A minibinder for an Anoxybacillus PTS IIA domain protein

The target was the PTS system, glucose subfamily, IIA component domain protein from Anoxybacillus.

Target sequence: MIPWQEEEIIFAPLNGRIIPLEEVPNPTFSHKFLGDGIAIMPNDGQVVAPVDGRVANIFRSKHAIGILSNKGVEILIHVGLETVLLNGEGFTVHVKRGEMVKRGDLLLSFHLKTIKKRAASLLTPVIITNHEQAEITKIASRPTCVAGQSALLRVMVTRTCLFRVK

Starting binder: QESPAELLKKAADNFLGDDDKDFRQFKVLAAELFQAFHKYFGENNEDFTPEKIAEMGEEELSEFFEFFLEIVKKR

The two are predicted to dock like this:
């Protein structure tokens, strides 16, 4: 068995301002109990695929979606804080569970004005949920990000294969 | 229109009715719902902190959520 690492670049799933995860006013996210990552304060209501992969799950309340990358990185995009309590109001899902997606494909949309008015915050954690198997580096170079285009995280995943030549 | 208690109960019921949820999604929802309950009802259960929820296994978390739903129903 020869271990080797795969690199996955996680792109911004939303347009907005980048906020350190530690600054999220919700201990579940800020203390990284669910994983490490970053947060985005969105400036519009589009949520796109951050990587090539598939839709692993869609929360019934439509406020969050899980993506499994082609390289095995598990990514949770959780729109806003306490948005489970909206019970789907203001959210539209554009994909199905199990659907293959490419970086930049529209996953969810939300009515930003409605969510801003009713949620505790619009602040949106983007979490690597299998972080125990990965080394995560924050690589964003600007304070803002463009959905599908801005690189946010480098995830190094250790893999084992029987023989590796290259 | 709907009270915080009604919204929380509805969210908890939706969570329990979701046959497709995976364990990590389960943890996220449990932590989110517990945080909301604490905020709107002012009760803090020392056994159901975000830290404890993160450490729970699937069976333990399922039992936690059934207990939590019973608490919510009393409101």
């Amino acid at each position: 068995m020869i271990p080797w690492q795969e690199e996955e670049i996680i792109f911004a799933p939303l347009n907005g301002r980048i906020i350190p995860l530690e600054e999220v006013p919700n201990p579940t996210f800020s203390h990284k109990f669910l994983g490490d990552g970053i947060a985005i304060m969105p400036n519009d209501g589009q949520v796109v695929a951050p990587v090539d992969g598939r839709v692993a799950n869609i929360f019934r309340s439509k406020h969050a979606i899980g993506i499994l990358s082609n390289k095995g990185v598990e990514i949770l995009i959780h729109v806003g804080l306490e948005t489970v309590l909206l019970n789907g109001e203001g959210f539209t899902v554009h994909v199905k569970r199990g659907e293959m997606v490419k970086r930049g494909d529209l996953l969810l949309s939300f009515h930003l004005k409605t969510i801003k008015k009713r949620a505790a915050s619009l602040l949106t954690p983007v979490i690597i949920t299998n972080h125990e198997q990965a080394e995560i580096t924050k690589i964003a170079s600007r304070p803002t990000c463009v959905a599908g285009q801005s690189a946010l995280l480098r995830v190094m995943v250790t893999r084992t294969c029987l023989f590796r030549v290259k | 229109q709907e009270s915080p208690a009604e919204l929380l109960k509805k969210a908890a019921d939706n969570f329990l009715g979701d046959d497709d949820k995976d364990f990590r999604q389960f943890k996220v929802l449990a932590a989110e719902l517990f945080q909301a309950f604490h905020k709107y009802f002012g009760e803090n259960n020392e056994d159901f902190t975000p830290e404890k929820i993160a450490e729970m296994g699937e069976e333990e978390l399922s039992e936690f959520f059934e207990f939590f739903l019973e608490i919510v129903k009393k409101r």

All structures and effects on binding were computed, not measured.

1. The first candidate had valine in place of the binder's Asp20, leucine in place of Ala31 and glycine in place of Ala54. Predicted binding was about unchanged. Neither design could be placed reliably on the target, and the starting binder remained the template, the design on which further replacements were made.

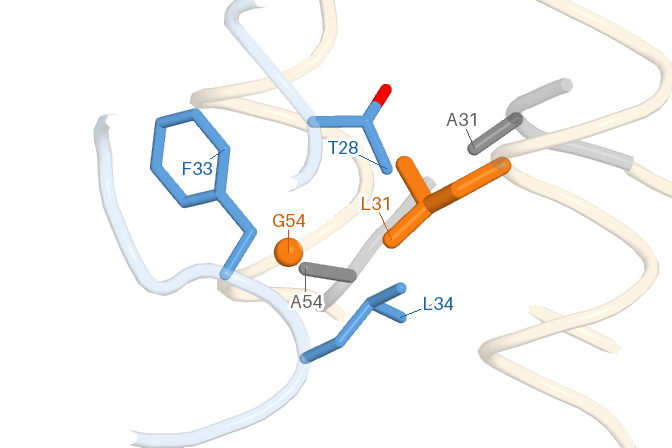
Leucine at 31 and glycine at 54 with target Thr28, Phe33 and Leu34, showing old side chains gray, new ones orange and target residues blue. These views use one predicted model apiece and draw its polar contacts as dashes; a bond that most other predictions lack is treated as absent in the text.

2. Leucine in place of Val28 and asparagine in place of Ala36, both in helix 2, were predicted to weaken binding. With no dependable complex before or after, contacts offered no explanation.

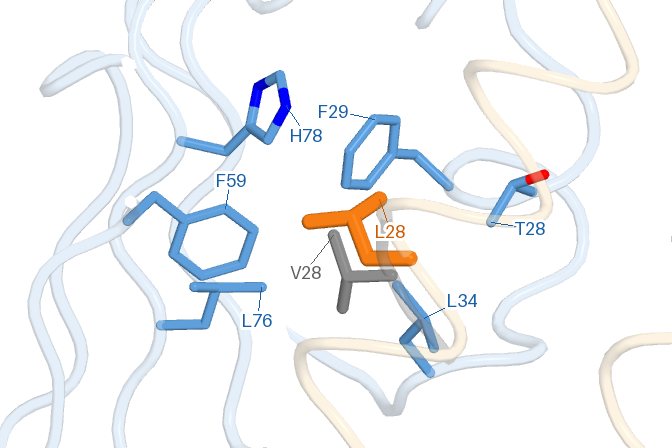
Leucine at 28 with target Leu34, Phe59 and Leu76.

3. Valine in place of Ala54, in helix 3, left expected affinity about the same. The binding position stayed uncertain, and the replacement was not kept.

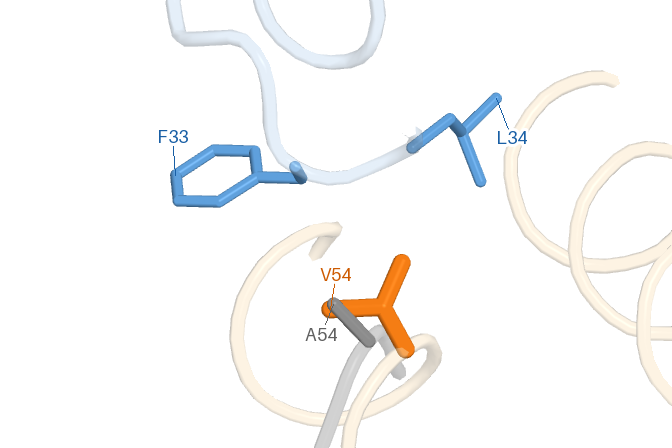
Valine at 54 with target Phe33 and Leu34.

4. With alanine in place of Leu7 in helix 1 and tyrosine in place of Lys39 in helix 2, the candidate was predicted to bind worse. Again there were no trustworthy contacts to interpret.

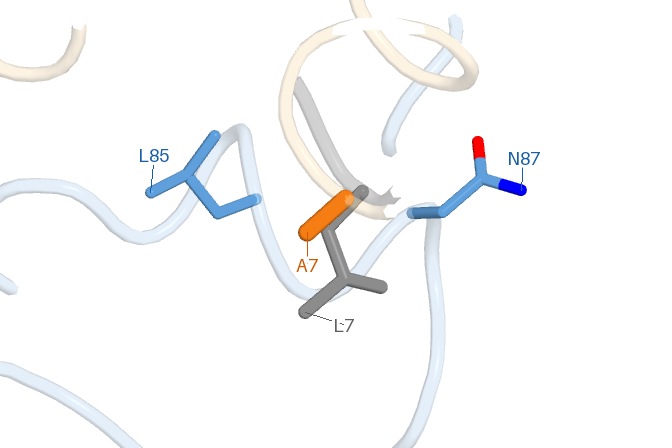
Alanine at 7 with target Leu85 and Asn87.

5. Phenylalanine in place of Gln35, in helix 2, was expected to enhance affinity. The binder now took a defined position, with the new ring against target Asn26 and Pro27. Aromatic rings pack well on proline, which may have supplied an anchor that the polar glutamine could not. This candidate became the template.

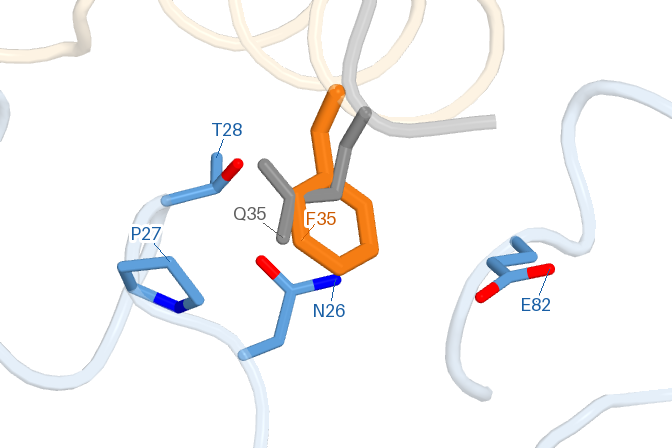
Phenylalanine at 35 with target Asn26, Pro27, Thr28 and Glu82.

6. Phenylalanine in place of Ala11, in helix 1, was predicted to weaken binding greatly. The alanine's backbone had hydrogen-bonded to target Asn87, whereas the candidate had no reliable placement. A ring may have been too bulky for so close an approach.

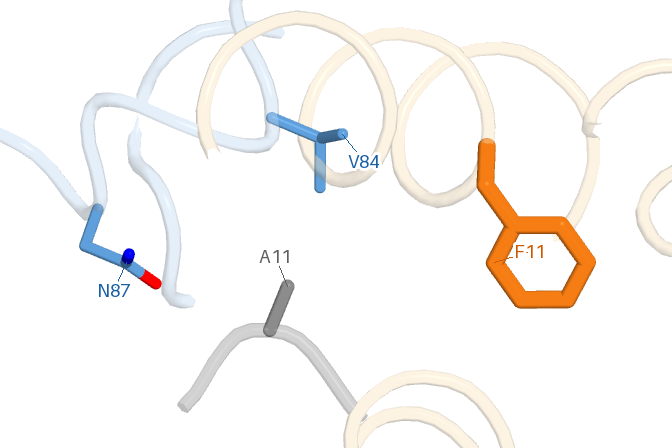
Phenylalanine at 11, overlaid on the template's pose, with target Val84 and Asn87.

7. Asparagine in place of Glu32, in helix 2, was expected to reduce affinity sharply. The glutamate had hydrogen-bonded to target His63 and His78 and to the backbone of Glu82 and Thr83, while resting against His78 and Val84. A shorter, neutral amide probably could not sustain that network, and the complex became uncertain.

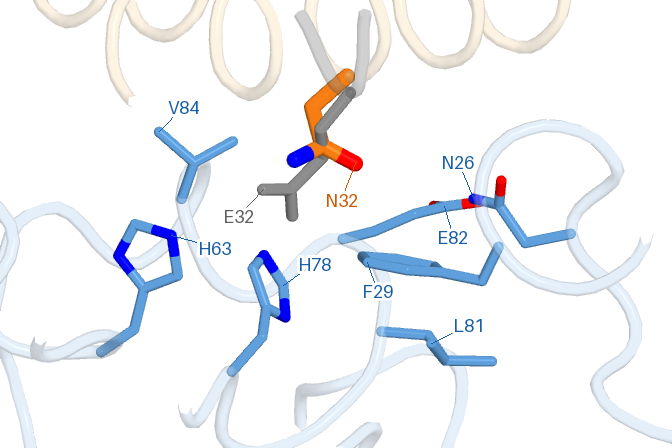
Asparagine at 32 with target His63, His78, Glu82 and Val84.

8. A candidate with histidine in place of Glu32 was also predicted to bind far worse, and had no clear binding position. Histidine can form hydrogen bonds, so polarity alone seemed insufficient to replace the carboxylate.

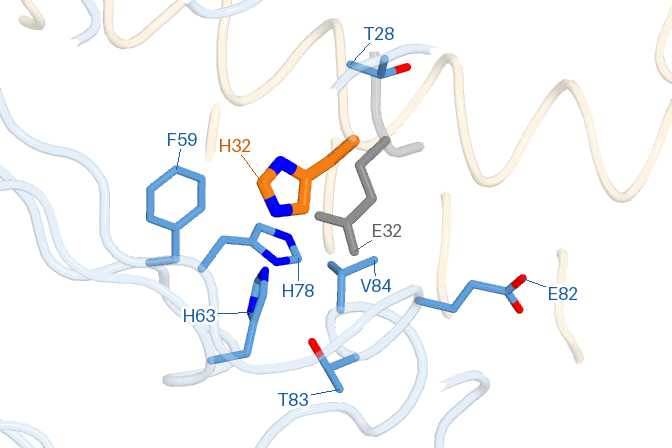
Histidine at 32 with target His63, His78, Glu82 and Thr83.

9. Glutamine in place of Lys21 and histidine in place of Leu29 were predicted to weaken binding severely. The loop lysine had only grazed target Asn57, while the helix 2 leucine had lain against target Phe59 and Val84. Disturbing that nonpolar contact was the likelier cause, though neither replacement was tried alone and the new contacts were unresolved.

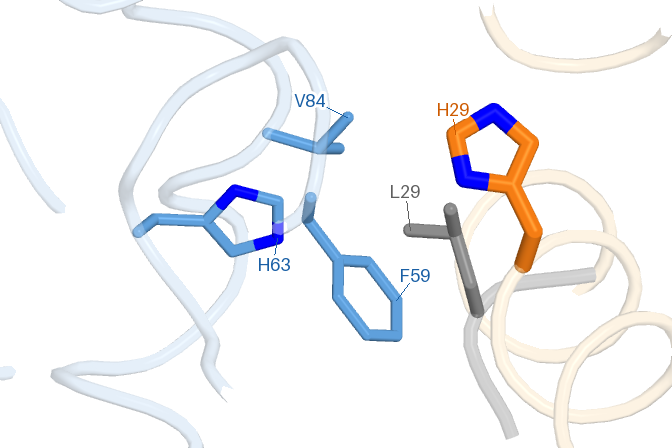
Histidine at 29 with target Phe59, His63 and Val84.

10. Asparagine in place of Gln25 and glycine in place of Ala54 were expected to reduce affinity. From helix 2, the glutamine had hydrogen-bonded to target Asn57 and the Ile75 backbone and touched Phe59, Leu76 and Thr129. The alanine had met target Phe33 and Leu34. Shortening either side chain could have cost the binder its defined position.

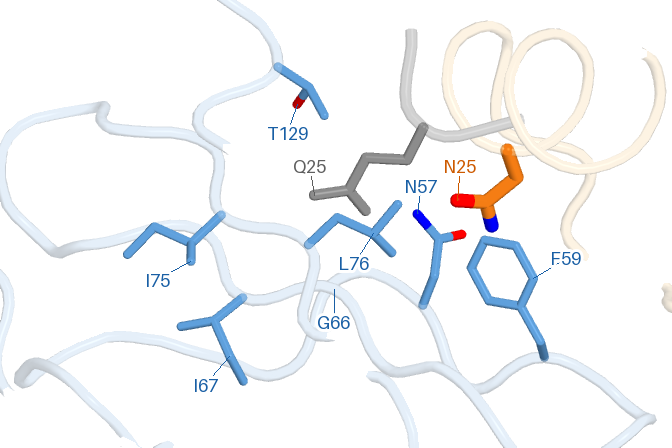
Asparagine at 25, overlaid on the template's pose, with target Asn57, Phe59 and Ile75.

11. With arginine in place of Lys10, in helix 1, the candidate was predicted to bind worse, and its placement became doubtful. The lysine had merely brushed target Asn87 and the charge was conserved, so the contacts did not explain this.

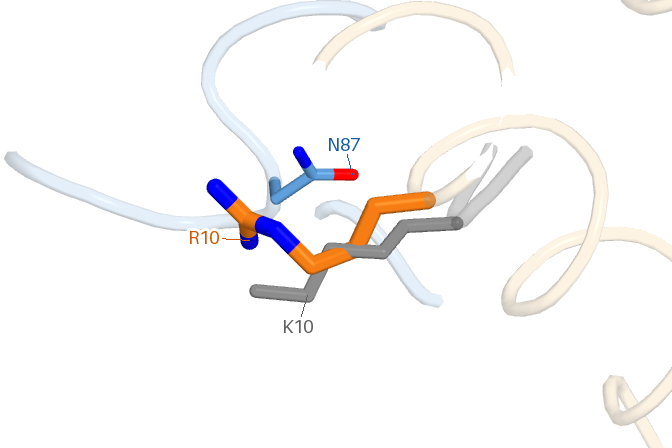
Arginine at 10 with target Asn87.

12. This candidate combined phenylalanine in place of Leu33, valine in place of Ala54 and asparagine in place of Arg75. It was predicted to bind far worse, with no dependable complex. Leu33 had contacted target Val84, and Ala54 target Phe33 and Leu34, while the terminal arginine had no consistent partner. Crowding was possible, but no single replacement could be blamed.

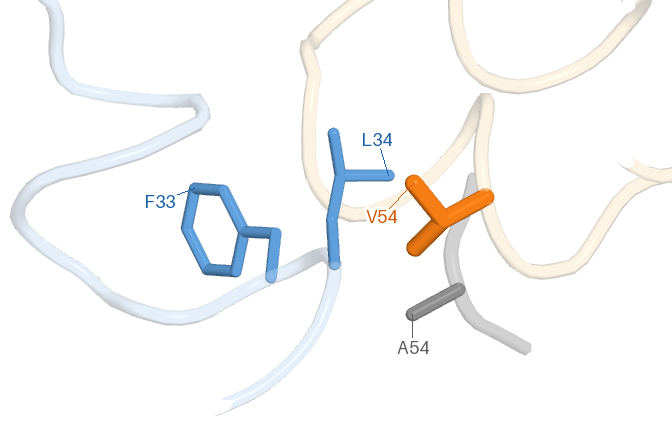
Valine at 54 with target Phe33 and Leu34.

13. Proline in place of Asp22, leucine in place of Ala31 and arginine in place of Glu51 were expected to reduce affinity. The loop aspartate had sat near the like-charged target Glu74, Ala31 had skimmed target Thr28 and Leu34, and Glu51 had leaned on target Phe33. Any relief of repulsion was apparently outweighed, but the new complex was too uncertain to show how.

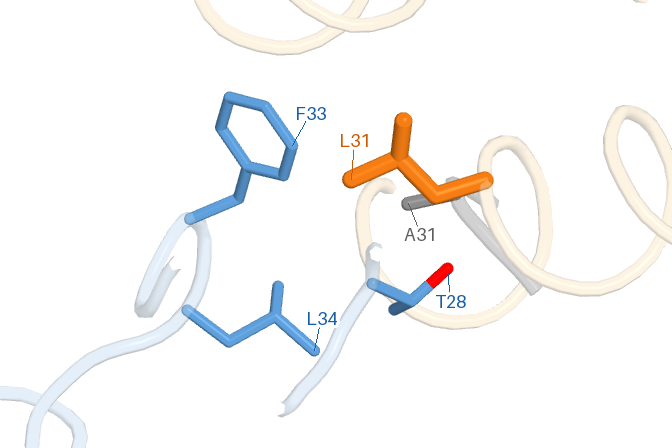
Leucine at 31 with target Thr28, Phe33 and Leu34.

14. Glutamate in place of Gly17, leucine in place of Ala31 and valine in place of Ala54 were predicted to strengthen binding greatly. Leu31 pressed against target Thr28 and Leu34, which alanine had scarcely reached, and Val54 kept the contact with target Phe33 but not Leu34. In helix 1, Glu17 only grazed target Arg60, to which the glycine's backbone had hydrogen-bonded. The binder shifted, and its Asn14 and Gln25 gained hydrogen bonds with that arginine. Asp22 moved from target Glu74 to Asn57, while Arg24 left target Thr129 and Asn130. Fuller packing and less repulsion plausibly helped, but credit belonged to the combination, since Leu31 and Val54 had each appeared earlier without a gain. This candidate became the template.

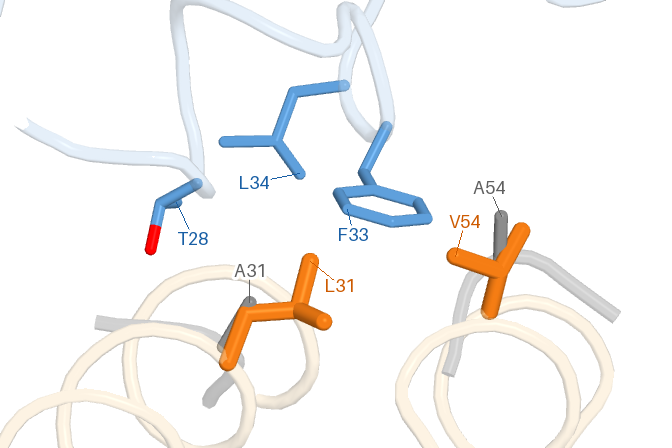
Leucine at 31 and valine at 54 with target Thr28, Phe33 and Leu34.

15. With glutamine in place of Phe15, leucine in place of Glu32 and isoleucine in place of Val54, the candidate was predicted to bind far worse and could not be positioned reliably. Phe15 had lightly touched target Arg60, and Val54 had rested on target Phe33. Leucine could not reproduce the glutamate's hydrogen bond to target His78, a likely cause given the earlier results at position 32.

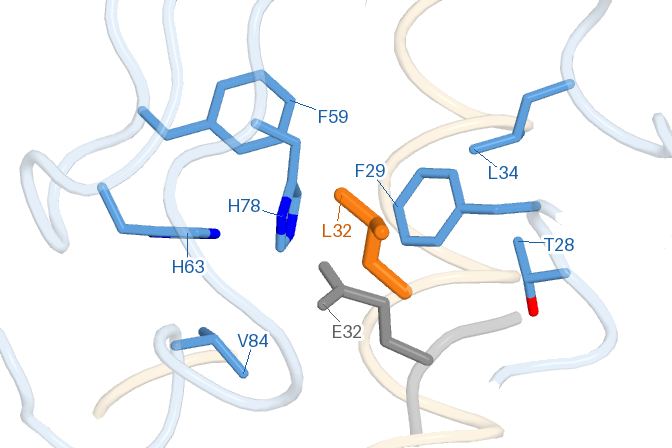
Leucine at 32 with target His63, His78 and Val84.

16. Tyrosine in place of both Arg24 and Leu31, with aspartate in place of Glu32, was predicted to weaken binding. Along helix 2, Tyr24 met target Thr129 but gave up arginine's salt bridge to Glu74, and Tyr31 added a contact with target Phe33. Asp32 hydrogen-bonded to target His63 as well as His78, suggesting that a shorter acid could still engage the site. Elsewhere, some contacts formed and others broke, including Gln25's bond to the target Arg60 backbone. The lost salt bridge may have mattered, but its effect was not isolated.

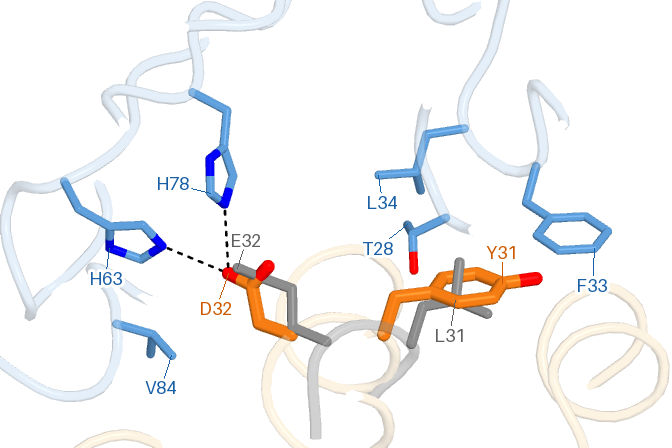
Aspartate at 32 and tyrosine at 31 with target Phe33, Leu34, His63 and His78.

17. Phenylalanine in place of Leu33 and leucine in place of Ala36 were expected to enhance affinity. In the template, neither helix 2 position had held a lasting contact. Now the phenylalanine reached target Val84, and the leucine target Glu82 and Leu85. Binder Phe15 settled against target Arg60 and Val84, and Leu29 switched from target Val84 to Phe59, while Lys10 lost target Asn87 and Leu31 lost target Thr28. Together, the larger side chains seemed to cover the nonpolar surface more fully. Both were carried forward.

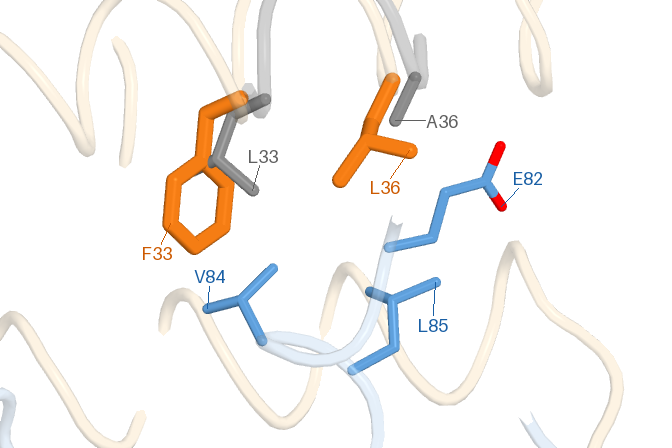
Leucine at 36 and phenylalanine at 33 with target Glu82, Val84 and Leu85.

18. Two loop replacements, glutamate in place of Asp20 and asparagine in place of Asp22, were predicted to weaken binding. Glu20 preserved the salt bridge to target Arg97, but Asn22 lost the hydrogen bond and most of the contact with target Asn57, a possible cause. Binder Phe15 also withdrew from target Arg60 and Val84, and Tyr40 lost its packing against target Glu82. The template was retained.

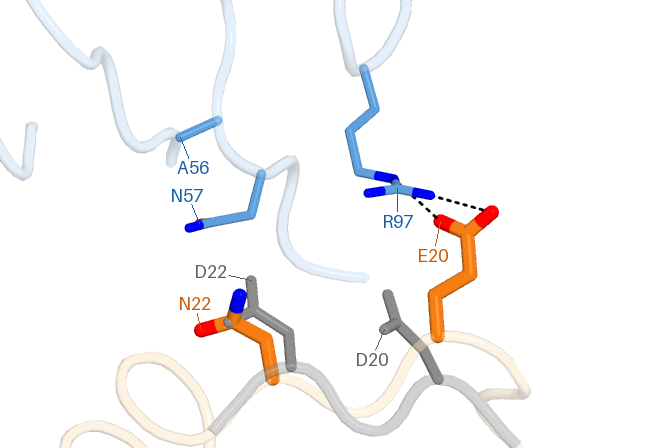
Asparagine at 22 and glutamate at 20 with target Ala56, Asn57 and Arg97.

The best design was candidate 17, predicted to bind far better than the start. Its replacements were Glu17, Leu31, Phe33, Phe35, Leu36 and Val54.

Final binder: QESPAELLKKAADNFLEDDDKDFRQFKVLALEFFFLFHKYFGENNEDFTPEKIVEMGEEELSEFFEFFLEIVKKR

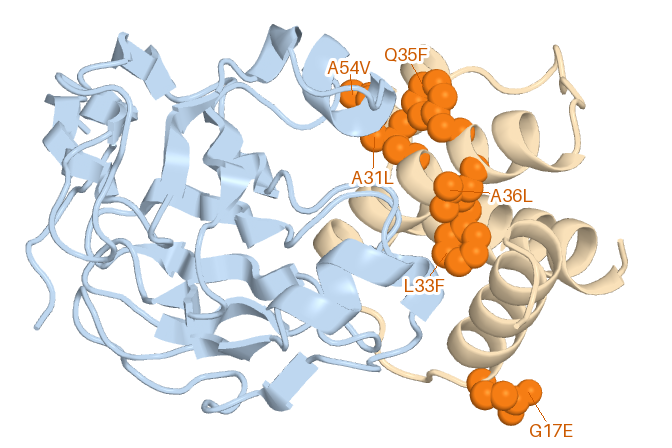
The final complex, with the target pale blue, the binder pale orange and side chains that differ from the start as orange spheres.

The predictions favored an interface centered on binder helix 2, with glutamate at 32 facing target His78 and phenylalanine at 35 against target Pro27, Thr28 and Phe33. Single replacements supported both choices. Around them, the favored design had nonpolar side chains at 28, 29 and 31 for target Leu34, Phe59 and Leu76, large ones at 33 and 36 together for target Val84 and Leu85, and valine at 54 for target Phe33. With less direct support, it paired Asp18, Asp20 and Asp22 with target Arg60, Arg97 and Asn57 respectively, Arg24 and Lys39 with target Glu74 and Glu82, and Gln25 with the target Arg60 backbone.

The predictions disfavored removing the acid at binder position 32, a bulky ring at 11 and arginine at 10. Combined replacements also argued, less firmly, against histidine at 29, a shorter side chain at 25, and giving up Asp22 or Arg24.